# A helical minibinder against a C-type lysozyme inhibitor domain

The starting design is a 72-residue, three-helix minibinder, modelled against a C-type lysozyme inhibitor domain-containing protein from Enterobacteriaceae. Its first two helices lie across the target's strands and a short helical stretch, while the third meets the target's N-terminal segment.

Target: MRKITLLLAALSFSLLADTRIYQCDMTVSQVKNDQISRPTKADFGALVVDSGDQFYVVRGDDVLSSPYLAKRNGKLVGVGEDELIYNKSHDVYGVHSKNQSFFFDGCKEVG

Starting design: MTEKFKEIIEKFKKLMKEGKNARGLFIILNYLIFAEVIEGNEELTEEEKKELEKEFEENFEEFYEKMLKEIQ

On binder helix 1, Phe12 and Leu15 cover target Ile21, and Lys11 forms a salt bridge with target Glu109. Helix 2 runs over a hydrophobic patch made of target Leu47, Val49, Tyr56, Val58 and Val63.

All structures and outcomes here come from computed predictions of the interface, not from measurements. Each variant is compared with the template, meaning the best design so far.

## Helix 3 and the target's N-terminus

The first variant is F63N, replacing a helix 3 phenylalanine that rests on target Ile4. Computed binding goes up, and the edit enters the template. Asn63 has no lasting contact with the target, so the contacts do not explain the gain.

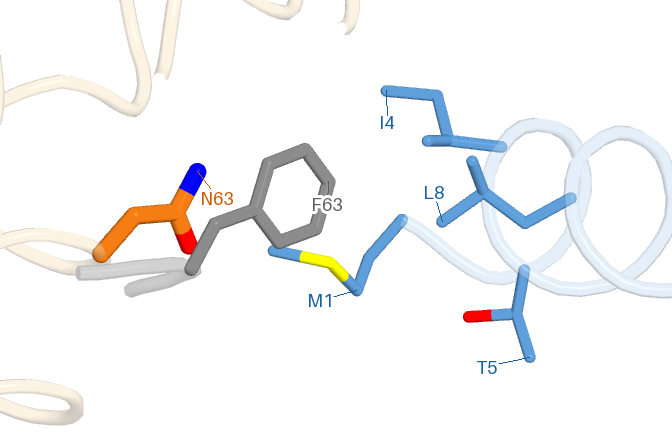
F63N near target Met1, Ile4, Thr5 and Leu8, with the old side chain in gray, the new one in orange and target residues in blue. Throughout, dashed lines are the polar contacts of just the one model drawn; the text counts only contacts that most of the models share.

## The face formed by helices 1 and 2

K4R, I8L, L25V and F56V come together. In the template, Lys4 touches target Ala17, Ile8 spans target Leu16, Thr19 and Ile21, Leu25 sits on target Leu47, and Phe56 has no stable partner on the target. The calculation strongly disfavors the set, and the binder can no longer be placed reliably. Reshaping two aliphatic contacts at once may spoil the fit, but no single edit can be blamed.

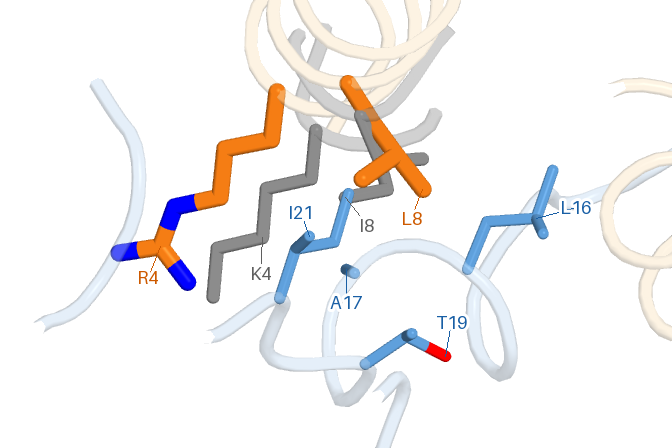
I8L and K4R beside target Leu16, Ala17, Thr19 and Ile21.

The next variant combines F5I, L25G, E36R and L52F. Binder Phe5 and Leu25 lie against target Leu16 and Leu47 respectively, while Leu52 makes no persistent contact. Binder Glu36 touches target Phe13 and hydrogen-bonds to the backbone of target Leu15 and Leu16. Computed binding falls sharply, and no dependable pose emerges. Glycine removes a hydrophobic side chain and tends to loosen a helix, and arginine cannot accept hydrogen bonds as a carboxylate does, so either could contribute.

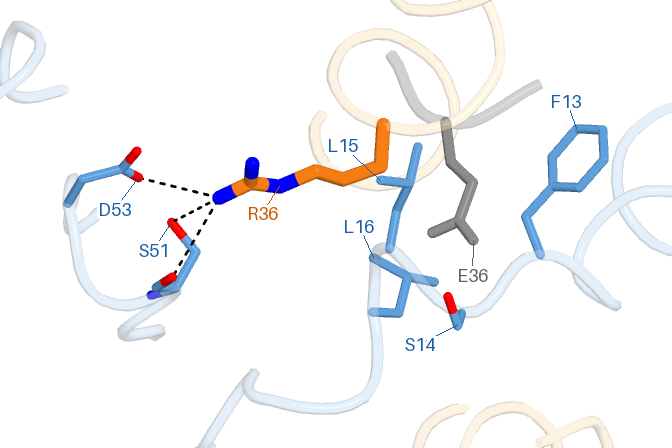
E36R with target Phe13, Ser14, Leu15, Leu16, Ser51 and Asp53.

F12Y, L32F, E36D and N63Q each keep much of the old residue's character. Binder Phe12 rests on target Ile21, Leu32 on target Leu16 and Tyr56, and Glu36 holds the target backbone, while Asn63 is free of the target. The combination is predicted to be very harmful.

The binder shifts. Its Tyr12 adds target Leu16 and its Phe32 adds target Phe13, but Asp36 keeps only the contact with Phe13, without the backbone bonds. The salt bridge from Lys11 to target Glu109 also goes. Added bulk may push the helices out of register, though the edits cannot be separated.

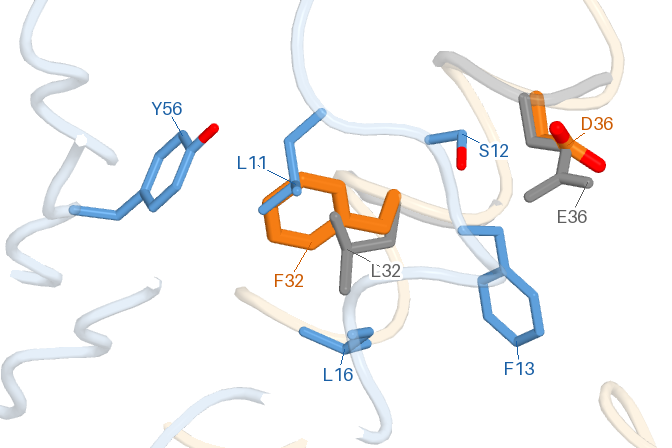
L32F and E36D near target Phe13, Leu16 and Tyr56, with the old binder laid onto the new pose.

F12A, on its own, takes away the ring that covers target Ile21. Computed binding goes down a long way. Ala12 scarcely reaches the isoleucine, which suggests that a large side chain is needed to bridge from helix 1 to this strand and bury its surface.

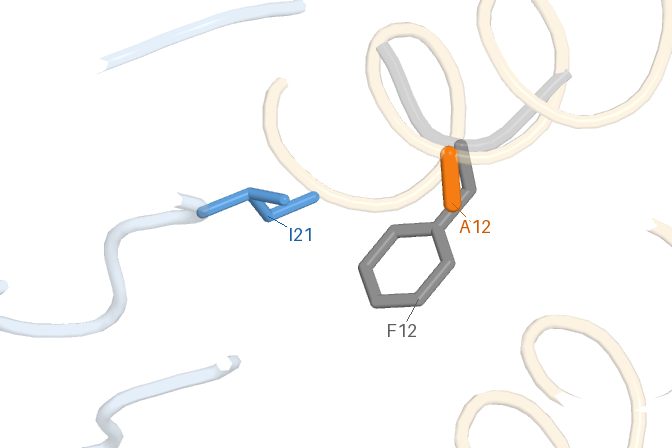
F12A at target Ile21, with the old binder laid onto the new pose.

## Along helix 2 and its neighbors

I27V shortens a binder side chain lying on target Val63. The edit is predicted to be harmless, but brings no gain, and the template keeps isoleucine. Val27 still reaches the same target valine, so the extra carbon seems dispensable.

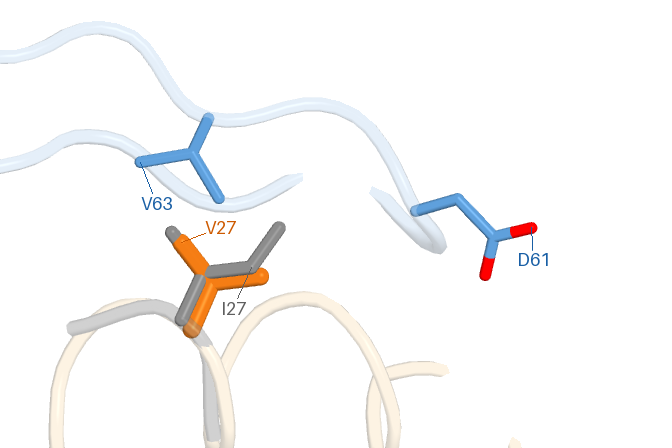
I27V beside target Asp61 and Val63.

E36R now appears alone, reversing the charge of the residue that touches target Phe13 and bonds to the backbone of target Leu15 and Leu16. It is heavily disfavored by the calculation.

Arg36 does find partners on the target: it leans on Leu16, hydrogen-bonds to Ser51 and Gln54, and forms a salt bridge with Asp53. However, the old backbone bonds are gone and the binder moves. At the other end of helix 2, Arg23 leaves target Asp61, and Gly24 loses its main-chain bond to target Gly60. The new polar contacts apparently cannot repay the loss of anchors at both ends of the helix.

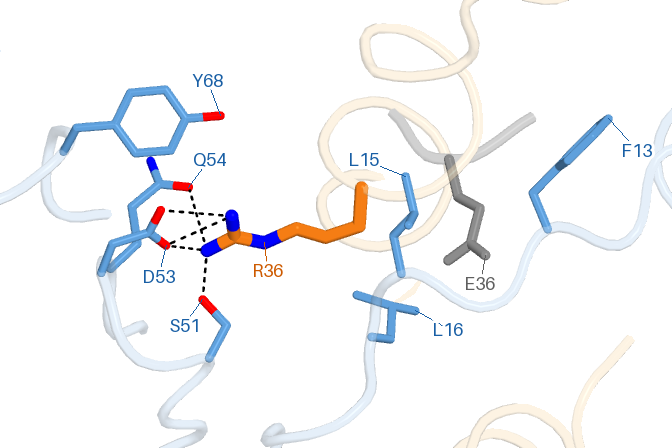
E36R among target Phe13, Leu15, Leu16, Ser51, Asp53 and Gln54.

I28V trims the binder residue in the middle of the hydrophobic patch, where it meets target Val49, Tyr56, Val58 and Val63. The calculation favors it, and it is carried forward. Val28 gives up target Val58 but keeps the others. Elsewhere, binder Phe5 gains target Phe13, and binder Asn41 and Leu52 reach target Leu7. A smaller branched side chain may let the whole binder settle more comfortably.

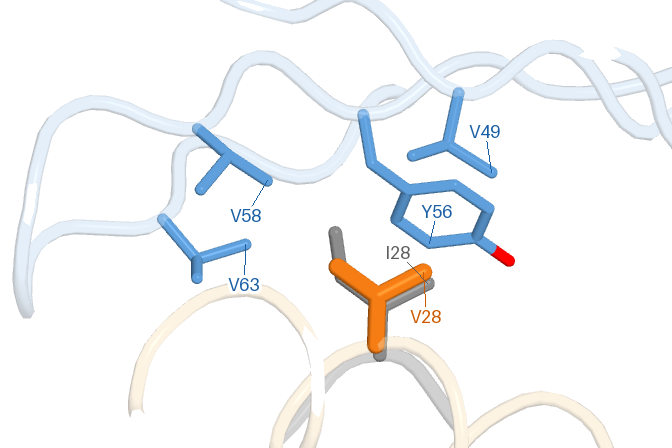
I28V against target Val49, Tyr56, Val58 and Val63.

On this template, F5Q, E7K, E36D and E55K are made together. Binder Phe5 lies on target Phe13 and Leu16, Glu7 has no regular contact, and Glu55 grazes target Met1 and Ile4. Binder Glu36 now bonds to the backbone of target Ser14, Leu15 and Leu16. Computed binding stays about level, and the set is not kept.

Gln5 hydrogen-bonds to target Ser14 and touches target Leu16 and Ala17. Asp36 also bonds to that serine and retains the backbone bonds to target Leu15 and Leu16. Neither new lysine engages the target. The shorter acid thus seems able to do the glutamate's job, although gains and losses could be cancelling.

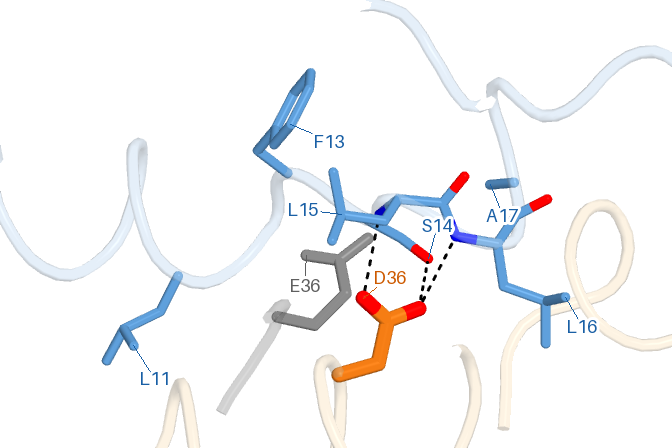
E36D alongside target Leu11 and the stretch from Phe13 to Ala17.

Y31K exchanges a binder ring resting on target Tyr56 for a flexible, charged chain. The calculation is roughly indifferent, so tyrosine stays. Lys31 still lies against target Tyr56, probably using its methylene groups, which suggests that this contact does not require an aromatic partner.

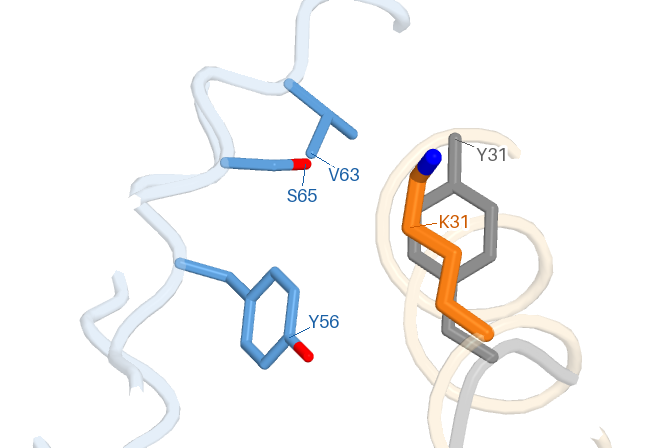
Y31K with target Tyr56, Val63 and Ser65.

L25F enlarges the binder residue seated on target Leu47. This is predicted to do substantial harm. Phe25 reaches target Ile21 and Val49 as well, but helix 1 rearranges its contacts: Ile8 loses target Leu16 and Thr19, and Lys11 trades target Gly111 for Ile21 and Val110. The ring probably crowds the space where both helices meet the target, gaining local contacts at its neighbors' expense.

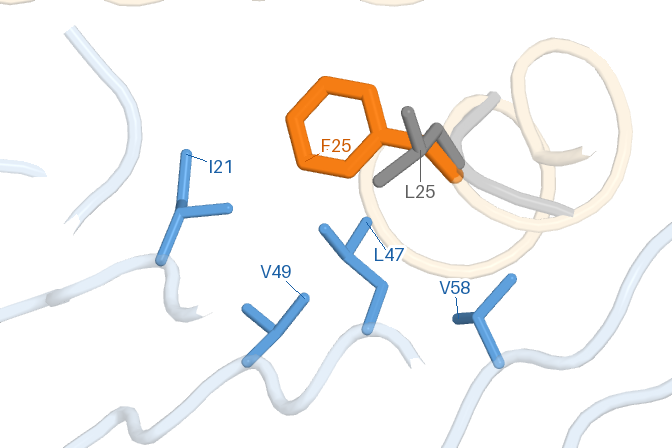
L25F among target Ile21, Leu47, Val49 and Val58.

## The rim and the ends of helix 2

E55T alters a helix 3 residue that only brushes target Met1 and Ile4. Computed binding is essentially unchanged, and so is the template. Thr55 has no consistent target contact, in keeping with a peripheral position that contributes little.

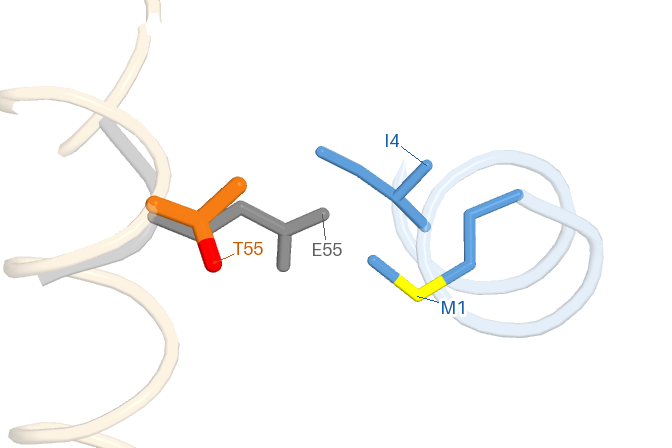
E55T near target Met1 and Ile4.

Another variant carries I8L, N21S, G24A and V37L. Binder Ile8 touches target Leu16, Thr19 and Ile21, and Val37 touches target Leu7. Binder Asn21, in the loop before helix 2, lies on target Leu47 and Val58, and both it and Gly24 hydrogen-bond to the backbone of target Gly60. The set is strongly disfavored by the calculation, which finds no trustworthy placement. Disturbing both partners of target Gly60 is a plausible cause, though the leucines may matter too.

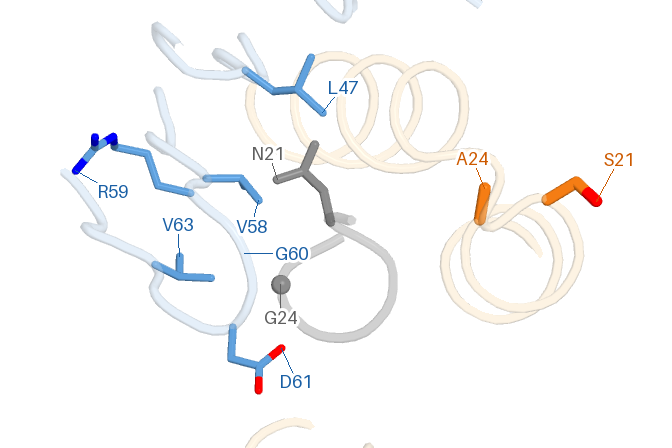
N21S and G24A near target Leu47, Val58 and Gly60, with the variant laid onto the template's pose.

G24L changes only the glycine whose main chain bonds to that of target Gly60. Computed binding drops steeply, and the pose becomes too uncertain to read contacts from. A bond between two backbones demands a close approach, and there is probably no room for a leucine side chain.

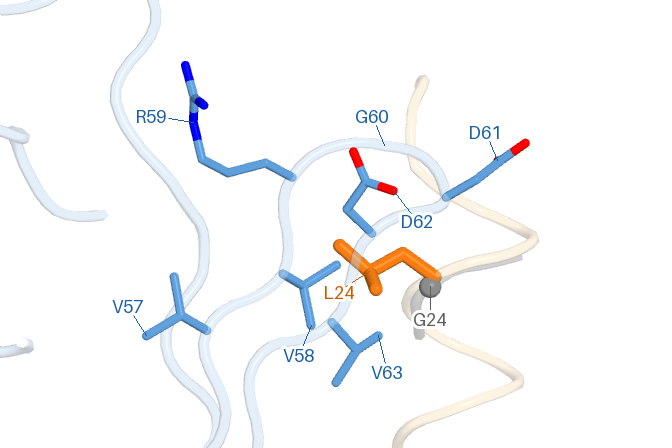
G24L beside target Val57 through Val63, with the variant laid onto the template's pose.

K14R keeps the positive charge on a helix 1 residue that touches the target's terminal Gly111. The swap is predicted to be harmless but no improvement, and is not retained. Arg14 only skims that glycine, so the contact seems to carry little weight.

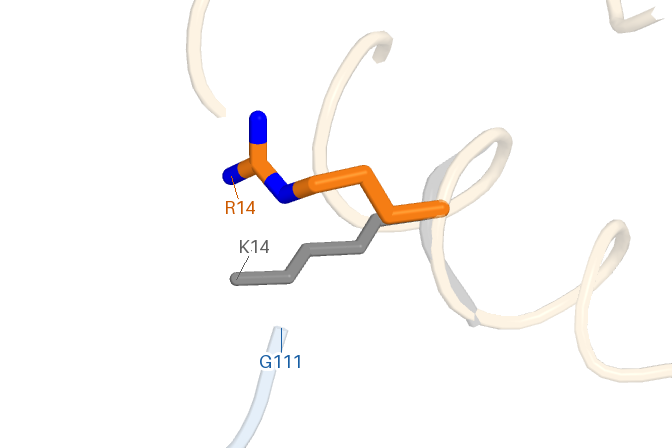
K14R next to target Gly111.

## Around the target's short helix

M1E, I8V, E18S and E36D arrive as a group. Binder Met1 lies along target Ser12, Phe13 and Ser14, Ile8 spans target Leu16, Thr19 and Ile21, and Glu18 has no settled contact. Binder Glu36 holds the target backbone from Ser14 to Leu16. The group is predicted to be helpful, and all four edits join the template.

Glu1 and Ser18 stay clear of the target, Val8 exchanges target Ile21 for Ala17, and Asp36 preserves the backbone bonds. Binder Phe5, Ile9 and Phe12 gain target Ala17, Leu16 and Thr19 respectively, while some contacts with target Ile4 and Leu7 lapse. Shorter side chains may let helix 1 nestle against the target's short helix, but the credit belongs to the group.

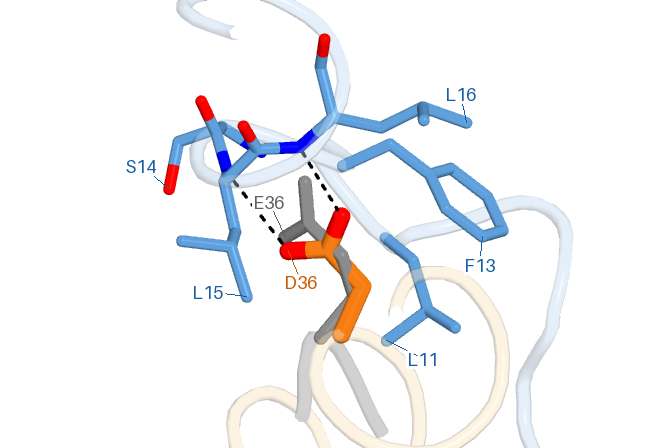
E36D with target Leu11, Phe13, Ser14, Leu15 and Leu16.

V28P, I33L, D36A and E48R are then combined. Binder Val28 sits on target Val49, Tyr56 and Val63, Ile33 lightly touches target Phe13 and Leu16, Asp36 makes the backbone bonds, and Glu48 meets target Ile4. Computed binding goes far down, with no credible pose, and the template stands. Proline is likely to distort helix 2, and alanine has no carboxylate to offer the target backbone, although neither effect is isolated here.

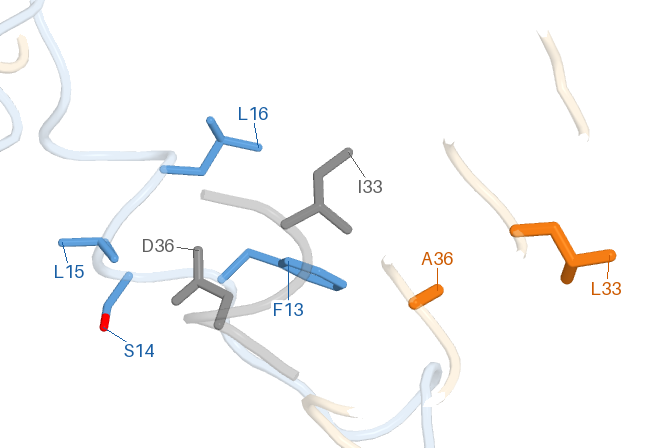
D36A and I33L near target Phe13 through Leu16, with the variant laid onto the template's pose.

## The interface as a whole

The best design overall carries F63N, I28V and the group of M1E, I8V, E18S and E36D. The calculation favors it by a wide margin over the start and models its interface with confidence.

Final design: ETEKFKEVIEKFKKLMKSGKNARGLFIVLNYLIFADVIEGNEELTEEEKKELEKEFEENFEENYEKMLKEIQ

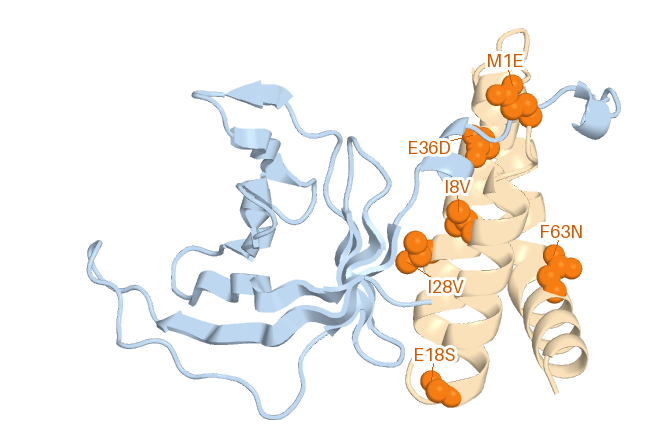
The whole final complex, with the target in pale blue, the binder in pale orange and side chains that differ from the start as orange spheres.

The predictions favor a closely fitted hydrophobic face with a polar anchor at each end of helix 2. At one end, binder Gly24 and the nearby Asn21 bond to the backbone of target Gly60, and the glycine is best left alone. At the other, binder position 36 calls for an acid, glutamate or aspartate, placed to bond with the target backbone from Ser14 to Leu16.

Between the anchors, side-chain size appears to matter more than sheer extent of contact. The favored binder has a large hydrophobic residue, Phe12, over target Ile21, a medium one, Leu25, on target Leu47, and a small branched one, Val28, against target Val49, Tyr56 and Val63. Valine also fits at binder position 8, though it is only tested in company. Binder positions 14, 27, 31 and 55 tolerate the substitutions tried, and position 63 does better with asparagine than with phenylalanine.

The predictions argue against bulk at binder position 24, a phenylalanine ring at 25, truncation at 12 and arginine at 36. Proline within helix 2 is also a poor bet on general grounds. New contacts deserve caution whenever they come at the cost of the backbone hydrogen bonds or the seating of helix 1.